# Substitutions in a minibinder against primosomal replication protein N

The starting design is a 69-residue minibinder that lays its third strand along a strand of primosomal replication protein N from Alcaligenaceae.

Target: MFVNQVQLQARLLEVKPLRHTPAGLPALDLVLQHQSEIIEASHPRMIELIIHARILGETAMVMSGVALGSEVRVKGFLAQARKNSGRVILHIQSVQFPSNAVAMVHSTV

Starting binder: QNIRYKIDVKSEKFRKRVEELLKKVEAGELSAEEVIEKIEEIMKEAEKEGYSGMVQVRINNIVVVIQNQ

Co-folded model of the target and the binder:
Amino acid sequence: MFVNQVQLQARLLEVKPLRHTPAGLPALDLVLQHQSEIIEASHPRMIELIIHARILGETAMVMSGVALGSEVRVKGFLAQARKNSGRVILHIQSVQFPSNAVAMVHSTV
Amino acid sequence: QNIRYKIDVKSEKFRKRVEELLKKVEAGELSAEEVIEKIEEIMKEAEKEGYSGMVQVRINNIVVVIQNQ
Repeated sequence: MFVNQVQLQARLLEVKPLRHTPAGLPALDLVLQHQSEIIEASHPRMIELIIHARILGETAMVMSGVALGSEVRVKGFLAQARKNSGRVILHIQSVQFPSNAVAMVHSTV
Repeated sequence: QNIRYKIDVKSEKFRKRVEELLKKVEAGELSAEEVIEKIEEIMKEAEKEGYSGMVQVRINNIVVVIQNQ
């Protein structure tokens, strides 16, 4: 069984309007912006990454209230956006964000 | 430290395991950082047994939401 796990720290660059799947499940599409420095083959390299992400369920409702530009830490898995697409998206399973980043219409704890 | 949480896990066994960890953080016996990773592992175990759920925790100024499918 192959492993498919990603952890990423990023800023919320874009949050699309909350939508619902045909089954009625809340769904949120996001764009995340990541910047870091890594060592690759003994050389420092600056990484800039923009990645599309998706959240389903109650977490989508929570995240729909988080302010753009907020720093988040996410964990999840990668999958193709569509069957015939070369584009991947990050499916988010957990998210961490500052409590003061929420302009709440929906309750968080 | 200020901790609030909501546990919605569709298995009493796994729900109690999560709650026990969070109560230890609330009592000052474990740190939040130590517990978050353990909760993520518990939620993966629950998913493998077919149970869905969500855990939401606020500790001071950080919110963490963990959901399995």

The binder's Asn61, Val63, Val65 and Gln67 make backbone hydrogen bonds with the target's Ser99, Phe97, Val95 and Gln93, respectively. Beside this pairing, the binder's second strand reaches the target's Glu58 and C-terminal tail, and Glu40 on its second helix forms a salt bridge with the target's Lys75. All structures and outcomes described here come from computation rather than experiment.

## Val65→Ile

Val65→Ile leaves predicted binding about the same. Valine in this strand position touches the target's Thr59 and Val95, and isoleucine also reaches the target's Val62 and Phe97. The extra carbon fits this largely hydrophobic patch but brings no clear gain, so valine stays.

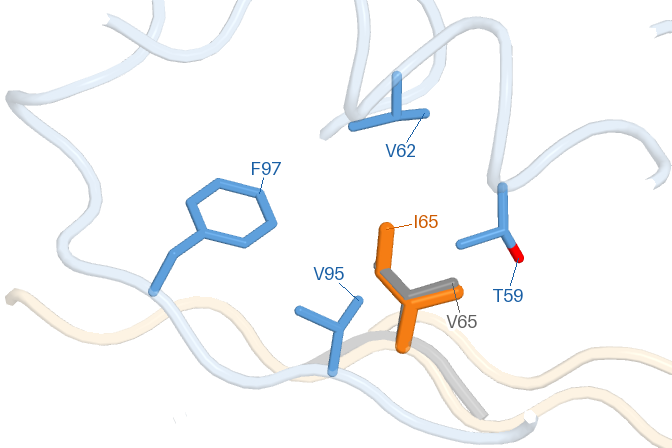
Val65→Ile beside the target's Thr59, Val62, Val95 and Phe97, with the old side chain gray, the new one orange and target residues blue. Only one of the repeated predictions is pictured each time, with dashes for its possible hydrogen bonds; the text goes by what most predictions agree on, which may be fewer bonds.

## Lys44→Tyr/Arg58→Gln/Asn61→Ile/Gln67→His

Lys44→Tyr/Arg58→Gln/Asn61→Ile/Gln67→His scores far below the starting design and is discarded. The mutant cannot be placed reliably on the target. The original Gln67 hydrogen-bonds to the target's Thr59 and to the backbone of its Leu56, Glu58 and Thr59. Histidine may be unable to reproduce that arrangement, though any of the four substitutions could contribute.

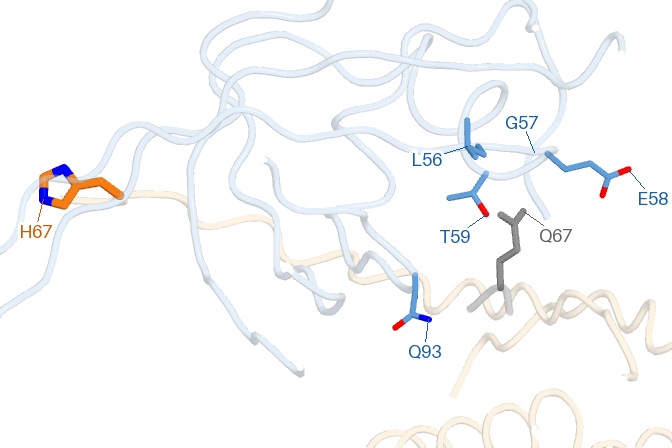
Gln67→His, overlaid on the earlier pose, near the target's Leu56, Glu58, Thr59 and Gln93.

## Gln56→Leu

With Gln56→Leu, the modelled interaction is essentially unchanged. Glutamine on the binder's second strand lies against the target's Thr108 and Val109, while leucine touches only Val109. A more hydrophobic side chain seems to earn little against this tail, and glutamine is retained.

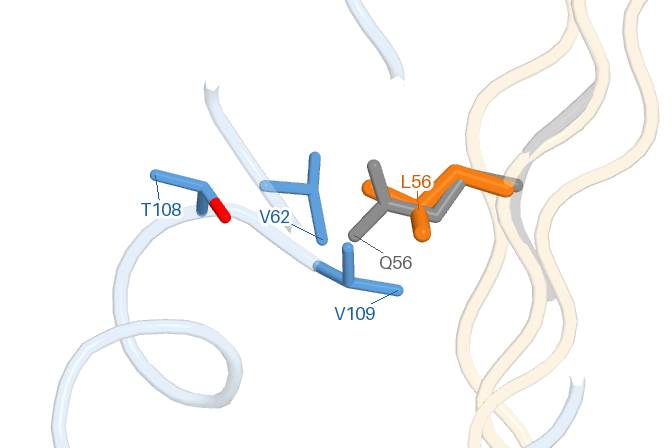
Gln56→Leu with the target's Val62, Thr108 and Val109.

## Asp8→Glu

Asp8→Glu scores level with the starting design and is not kept. Either acid on the binder's first strand sits close to the target's Glu58, so lengthening the side chain leaves the like charges together.

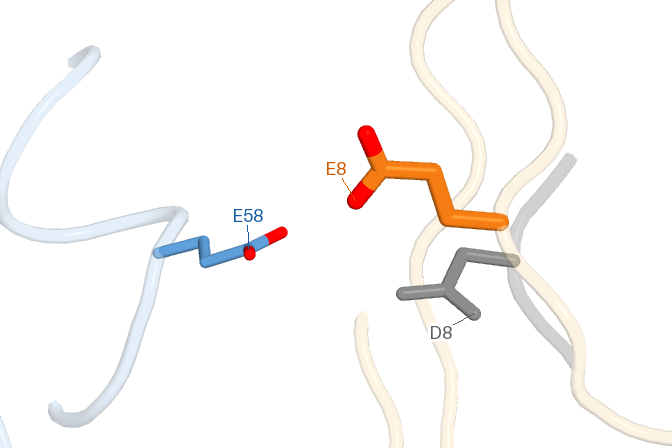
Asp8→Glu next to the target's Glu58.

## Gln56→Lys/Arg58→Lys/Asn60→Gln/Val63→Thr

Gln56→Lys/Arg58→Lys/Asn60→Gln/Val63→Thr is predicted to impair binding. The binder's positions 4, 56 and 58 all lose contact with the target's tail, while position 60 still only grazes the target's Ser99. Thr63 keeps the strand pairing with the target's Phe97 and adds hydrogen bonding to Ser99. That polar gain apparently fails to offset the other changes, and the starting design stands.

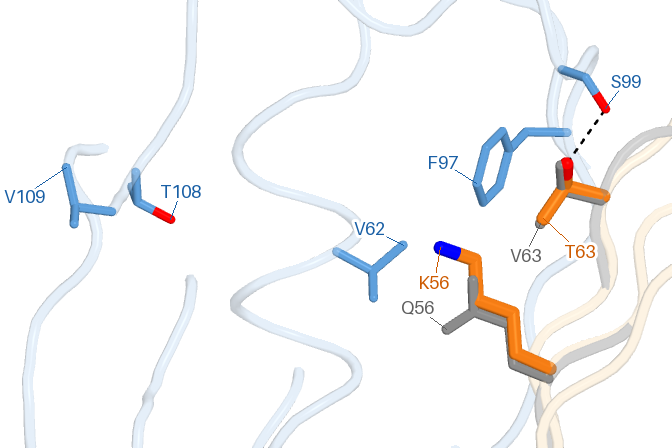
Val63→Thr and Gln56→Lys with the target's Phe97, Ser99, Thr108 and Val109.

## Arg58→His

Predicted binding holds steady with Arg58→His. Arginine on the second strand rests against the target's Ser99 and Val109, whereas histidine makes no lasting contact. Elsewhere, the binder's Arg4 and Gln56 leave Val109, and its Lys6 gains a salt bridge with the target's Glu58. The tail contacts may be dispensable, or the bridge may compensate. Arginine stays.

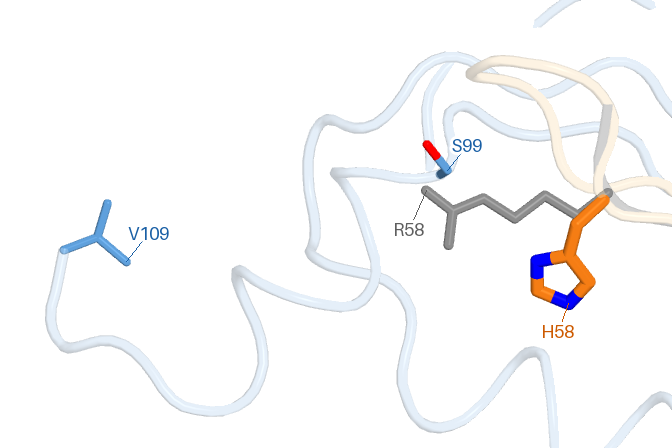
Arg58→His near the target's Ser99 and Val109.

## Ile3→Pro/Lys6→Asn/Arg58→Leu/Val63→Ile

Ile3→Pro/Lys6→Asn/Arg58→Leu/Val63→Ile is far inferior by the score and is dropped. With no dependable pose, there are no new contacts to compare. Isoleucine adds bulk where the binder's Val63 meets the target's Phe97 and Ser99, and proline restricts the backbone just before the binder's first strand, but neither can be singled out.

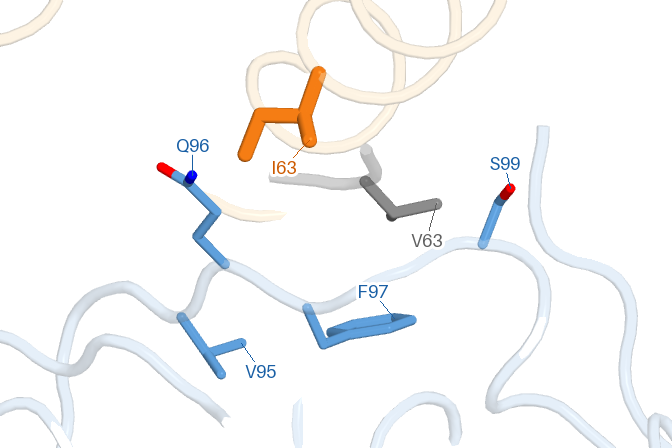
Val63→Ile, overlaid on the earlier pose, beside the target's Val95, Gln96, Phe97 and Ser99.

## Glu47→Arg/Ile62→Thr/Gln67→Met/Gln69→Glu

For Glu47→Arg/Ile62→Thr/Gln67→Met/Gln69→Glu, predicted binding is much weaker, so the starting design remains. The placement is again uncertain. The binder's Glu47 and Gln69 only skim the target, whereas its Ile62 lies on the target's Gln96 and its Gln67 supplies hydrogen bonds. Threonine offers less hydrophobic surface and methionine lacks glutamine's amide, making these the likelier suspects.

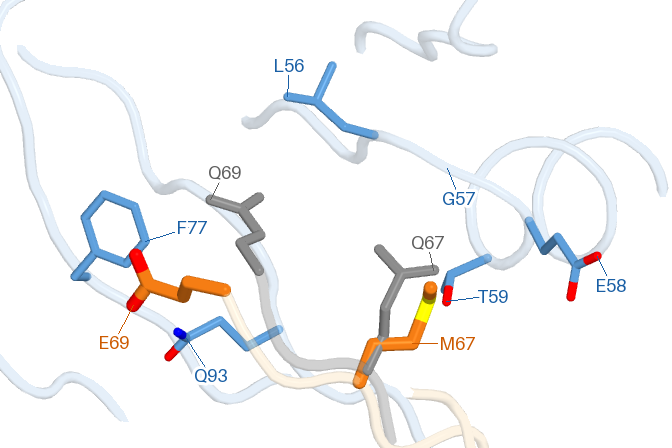
Gln67→Met and Gln69→Glu, overlaid on the earlier pose, near the target's Leu56, Thr59, Phe77 and Gln93.

## Met54→Arg/Asn60→Gly/Ile62→Trp/Val65→Ile

Met54→Arg/Asn60→Gly/Ile62→Trp/Val65→Ile is predicted to improve binding and becomes the best design so far. Arg54 lies against the target's Glu58 as methionine did, adding a salt bridge to it and a hydrogen bond to the target's Thr59. At binder position 62, tryptophan's broad ring extends the contact from the target's Gln96 to Phe97 and Pro98. Ile65 again reaches the target's Val62 and Phe97, and Gly60 remains at the fringe.

The gain comes even though the binder's Gln67 loses its bonds to the backbone of the target's Glu58 and Thr59. Val65→Ile was neutral alone, which points toward the other substitutions or their combination.

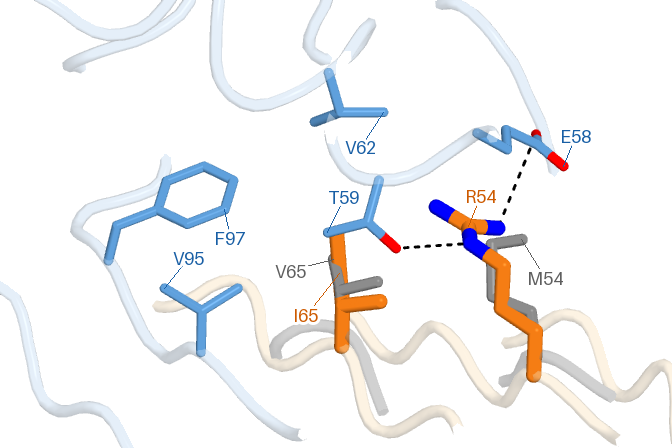
Val65→Ile and Met54→Arg with the target's Glu58, Thr59, Val62, Val95 and Phe97.

## Tyr5→Lys

The modelled interaction gets stronger with Tyr5→Lys, which is carried forward. Tyrosine in this N-terminal loop only brushes the target's Val109, and lysine has no persistent partner. The binder's Ile3 gains contact with the target's Val102 as its Arg4 leaves Val109. The loop may settle differently, but the contacts do not clearly explain the gain.

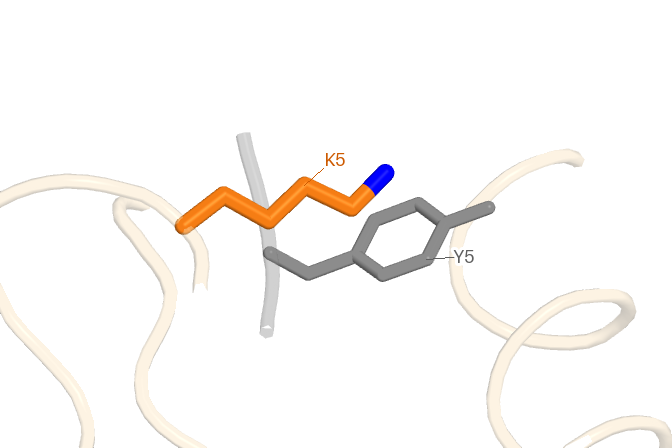
Tyr5→Lys, with no target residue near enough to be drawn.

## Lys6→Asn/Glu40→Trp/Val63→Thr/Gln67→Leu

Lys6→Asn/Glu40→Trp/Val63→Thr/Gln67→Leu scores far below the best design so far and is set aside. Asn6 loses the salt bridge that lysine now makes with the target's Glu58. Trp40 covers the target's Lys75, Gln93 and Ser94 but gives up glutamate's salt bridge and hydrogen bond, although the binder's Glu37 takes over the pairing with Lys75. Leu67 keeps the backbone bond to Gln93 but loses the bonds to the target's Leu56 and Thr59, and the binder's Arg54 also loses its bond to Thr59.

Thr63 again hydrogen-bonds to the target's Ser99. The combined polar losses plausibly outweigh that addition.

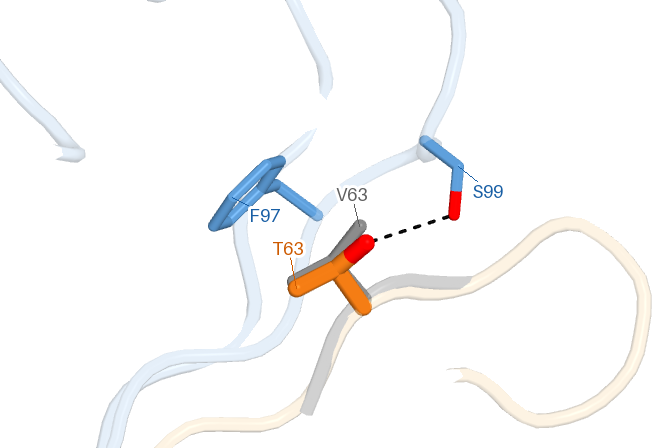
Val63→Thr beside the target's Phe97 and Ser99.

## Asn61→Pro

Asn61→Pro makes no appreciable difference to predicted binding, and asparagine stays. Both residues in this binder loop hydrogen-bond to the target's Ser99 through their backbone. Proline retains the carbonyl oxygen, which probably explains why the asparagine side chain can be spared.

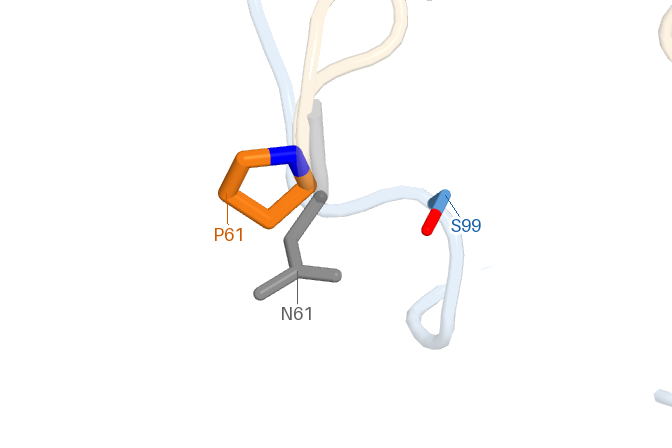
Asn61→Pro next to the target's Ser99.

## Arg54→Met

The reversion Arg54→Met scores about the same as the best design so far and is not adopted. Methionine still lies against the target's Glu58, but the salt bridge and the hydrogen bond to the target's Thr59 disappear, while the binder's Ile65 gains contact with the target's Phe97. Arginine's charge therefore seems to contribute little, leaving Trp62 or Gly60 as likelier sources of the earlier combined gain.

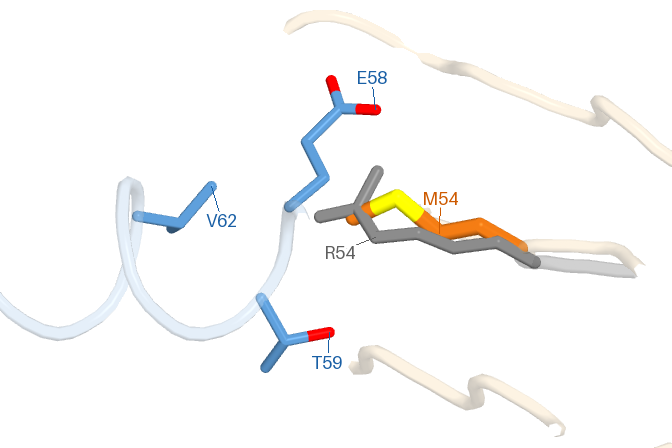
Arg54→Met with the target's Glu58, Thr59 and Val62.

## Arg54→Ala

Predicted binding is weaker with Arg54→Ala, so arginine is retained. Alanine loses the polar interactions and also the contact with the target's Glu58 that methionine preserves. Together, the two mutants suggest that this second-strand position needs a side chain long enough to reach the target, charged or not.

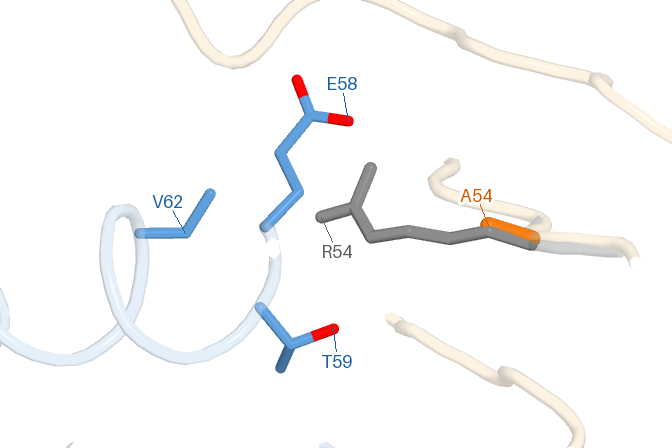
Arg54→Ala with the target's Glu58, Thr59 and Val62.

## Gln69→Ile

Gln69→Ile is superior by the score and is carried forward. Glutamine at the binder's C terminus has no stable partner, whereas isoleucine settles against the target's Leu56. This hydrophobic contact, just beyond the paired strand, is the likely source of the gain.

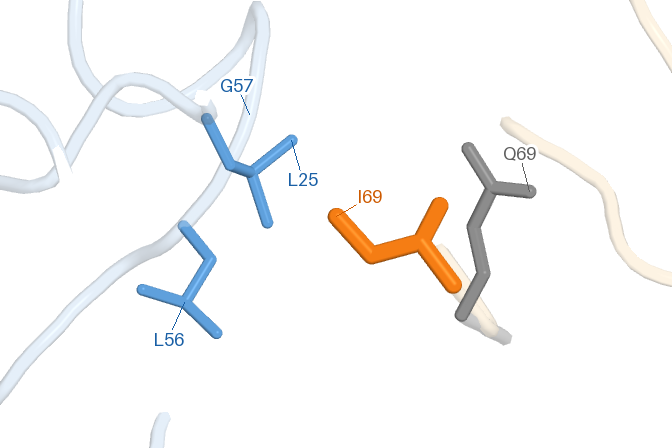
Gln69→Ile near the target's Leu25, Leu56 and Gly57.

## Gln1→Asn/Ile36→Val/Glu40→Gly/Gln67→Ile

Gln1→Asn/Ile36→Val/Glu40→Gly/Gln67→Ile is predicted to impair binding severely and is discarded. No reliable pose emerges. Glycine removes the side chain that engages the target's Lys75 and Ser94 and may destabilize the binder's helix. Isoleucine lacks the amide with which the binder's Gln67 engages the target's Leu56 and Thr59. Both are plausible causes, but neither is tested alone.

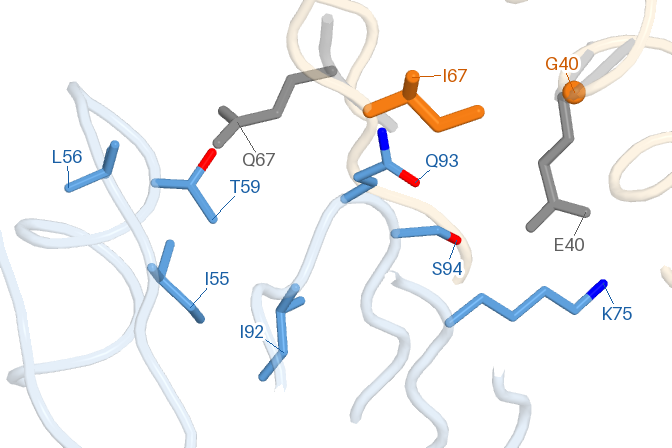
Gln67→Ile and Glu40→Gly, overlaid on the earlier pose, with the target's Leu56, Thr59, Lys75, Gln93 and Ser94.

## The final design and what the target favors

The best design overall carries Tyr5→Lys/Met54→Arg/Asn60→Gly/Ile62→Trp/Val65→Ile/Gln69→Ile. It scores far above the start, and its interface is predicted with confidence.

Final binder: QNIRKKIDVKSEKFRKRVEELLKKVEAGELSAEEVIEKIEEIMKEAEKEGYSGRVQVRIGNWVVIIQNI

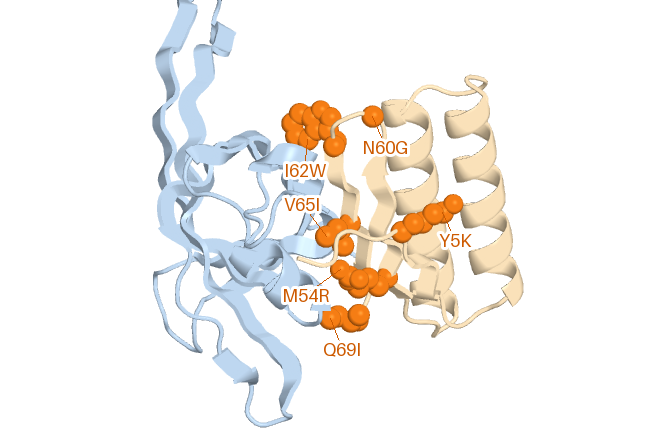
The final complex, with the target pale blue, the binder pale orange and side chains that differ from the start shown as orange spheres.

The predictions favor a binder whose residues 61 to 67 pair with the target's strand from Gln93 to Phe97 and with Ser99 beyond it. Hydrophobic side chains line this stretch, with valine at 63 and valine or isoleucine at 65. Trp62, never tested alone, spreads across the target's Glu71, Arg73, Gln96, Phe97 and Pro98 in the final model. The clearest single-position preferences at the interface are isoleucine at 69, against the target's Leu56, and a long side chain at 54, against the target's Glu58. Lysine is also favored over tyrosine at binder position 5, for unclear reasons.

Around the strand, the favored design keeps polar partners: the binder's Gln67 for the target's Leu56 backbone and Thr59, Glu40 for the target's Lys75 and Ser94, and Lys6 for the target's Glu58. Every mutant replacing one of these scores far lower, although always alongside other substitutions. The predictions thus argue against stripping these polar groups or shortening position 54 to alanine, and show little reward for adjusting contacts with the target's Thr108 and Val109.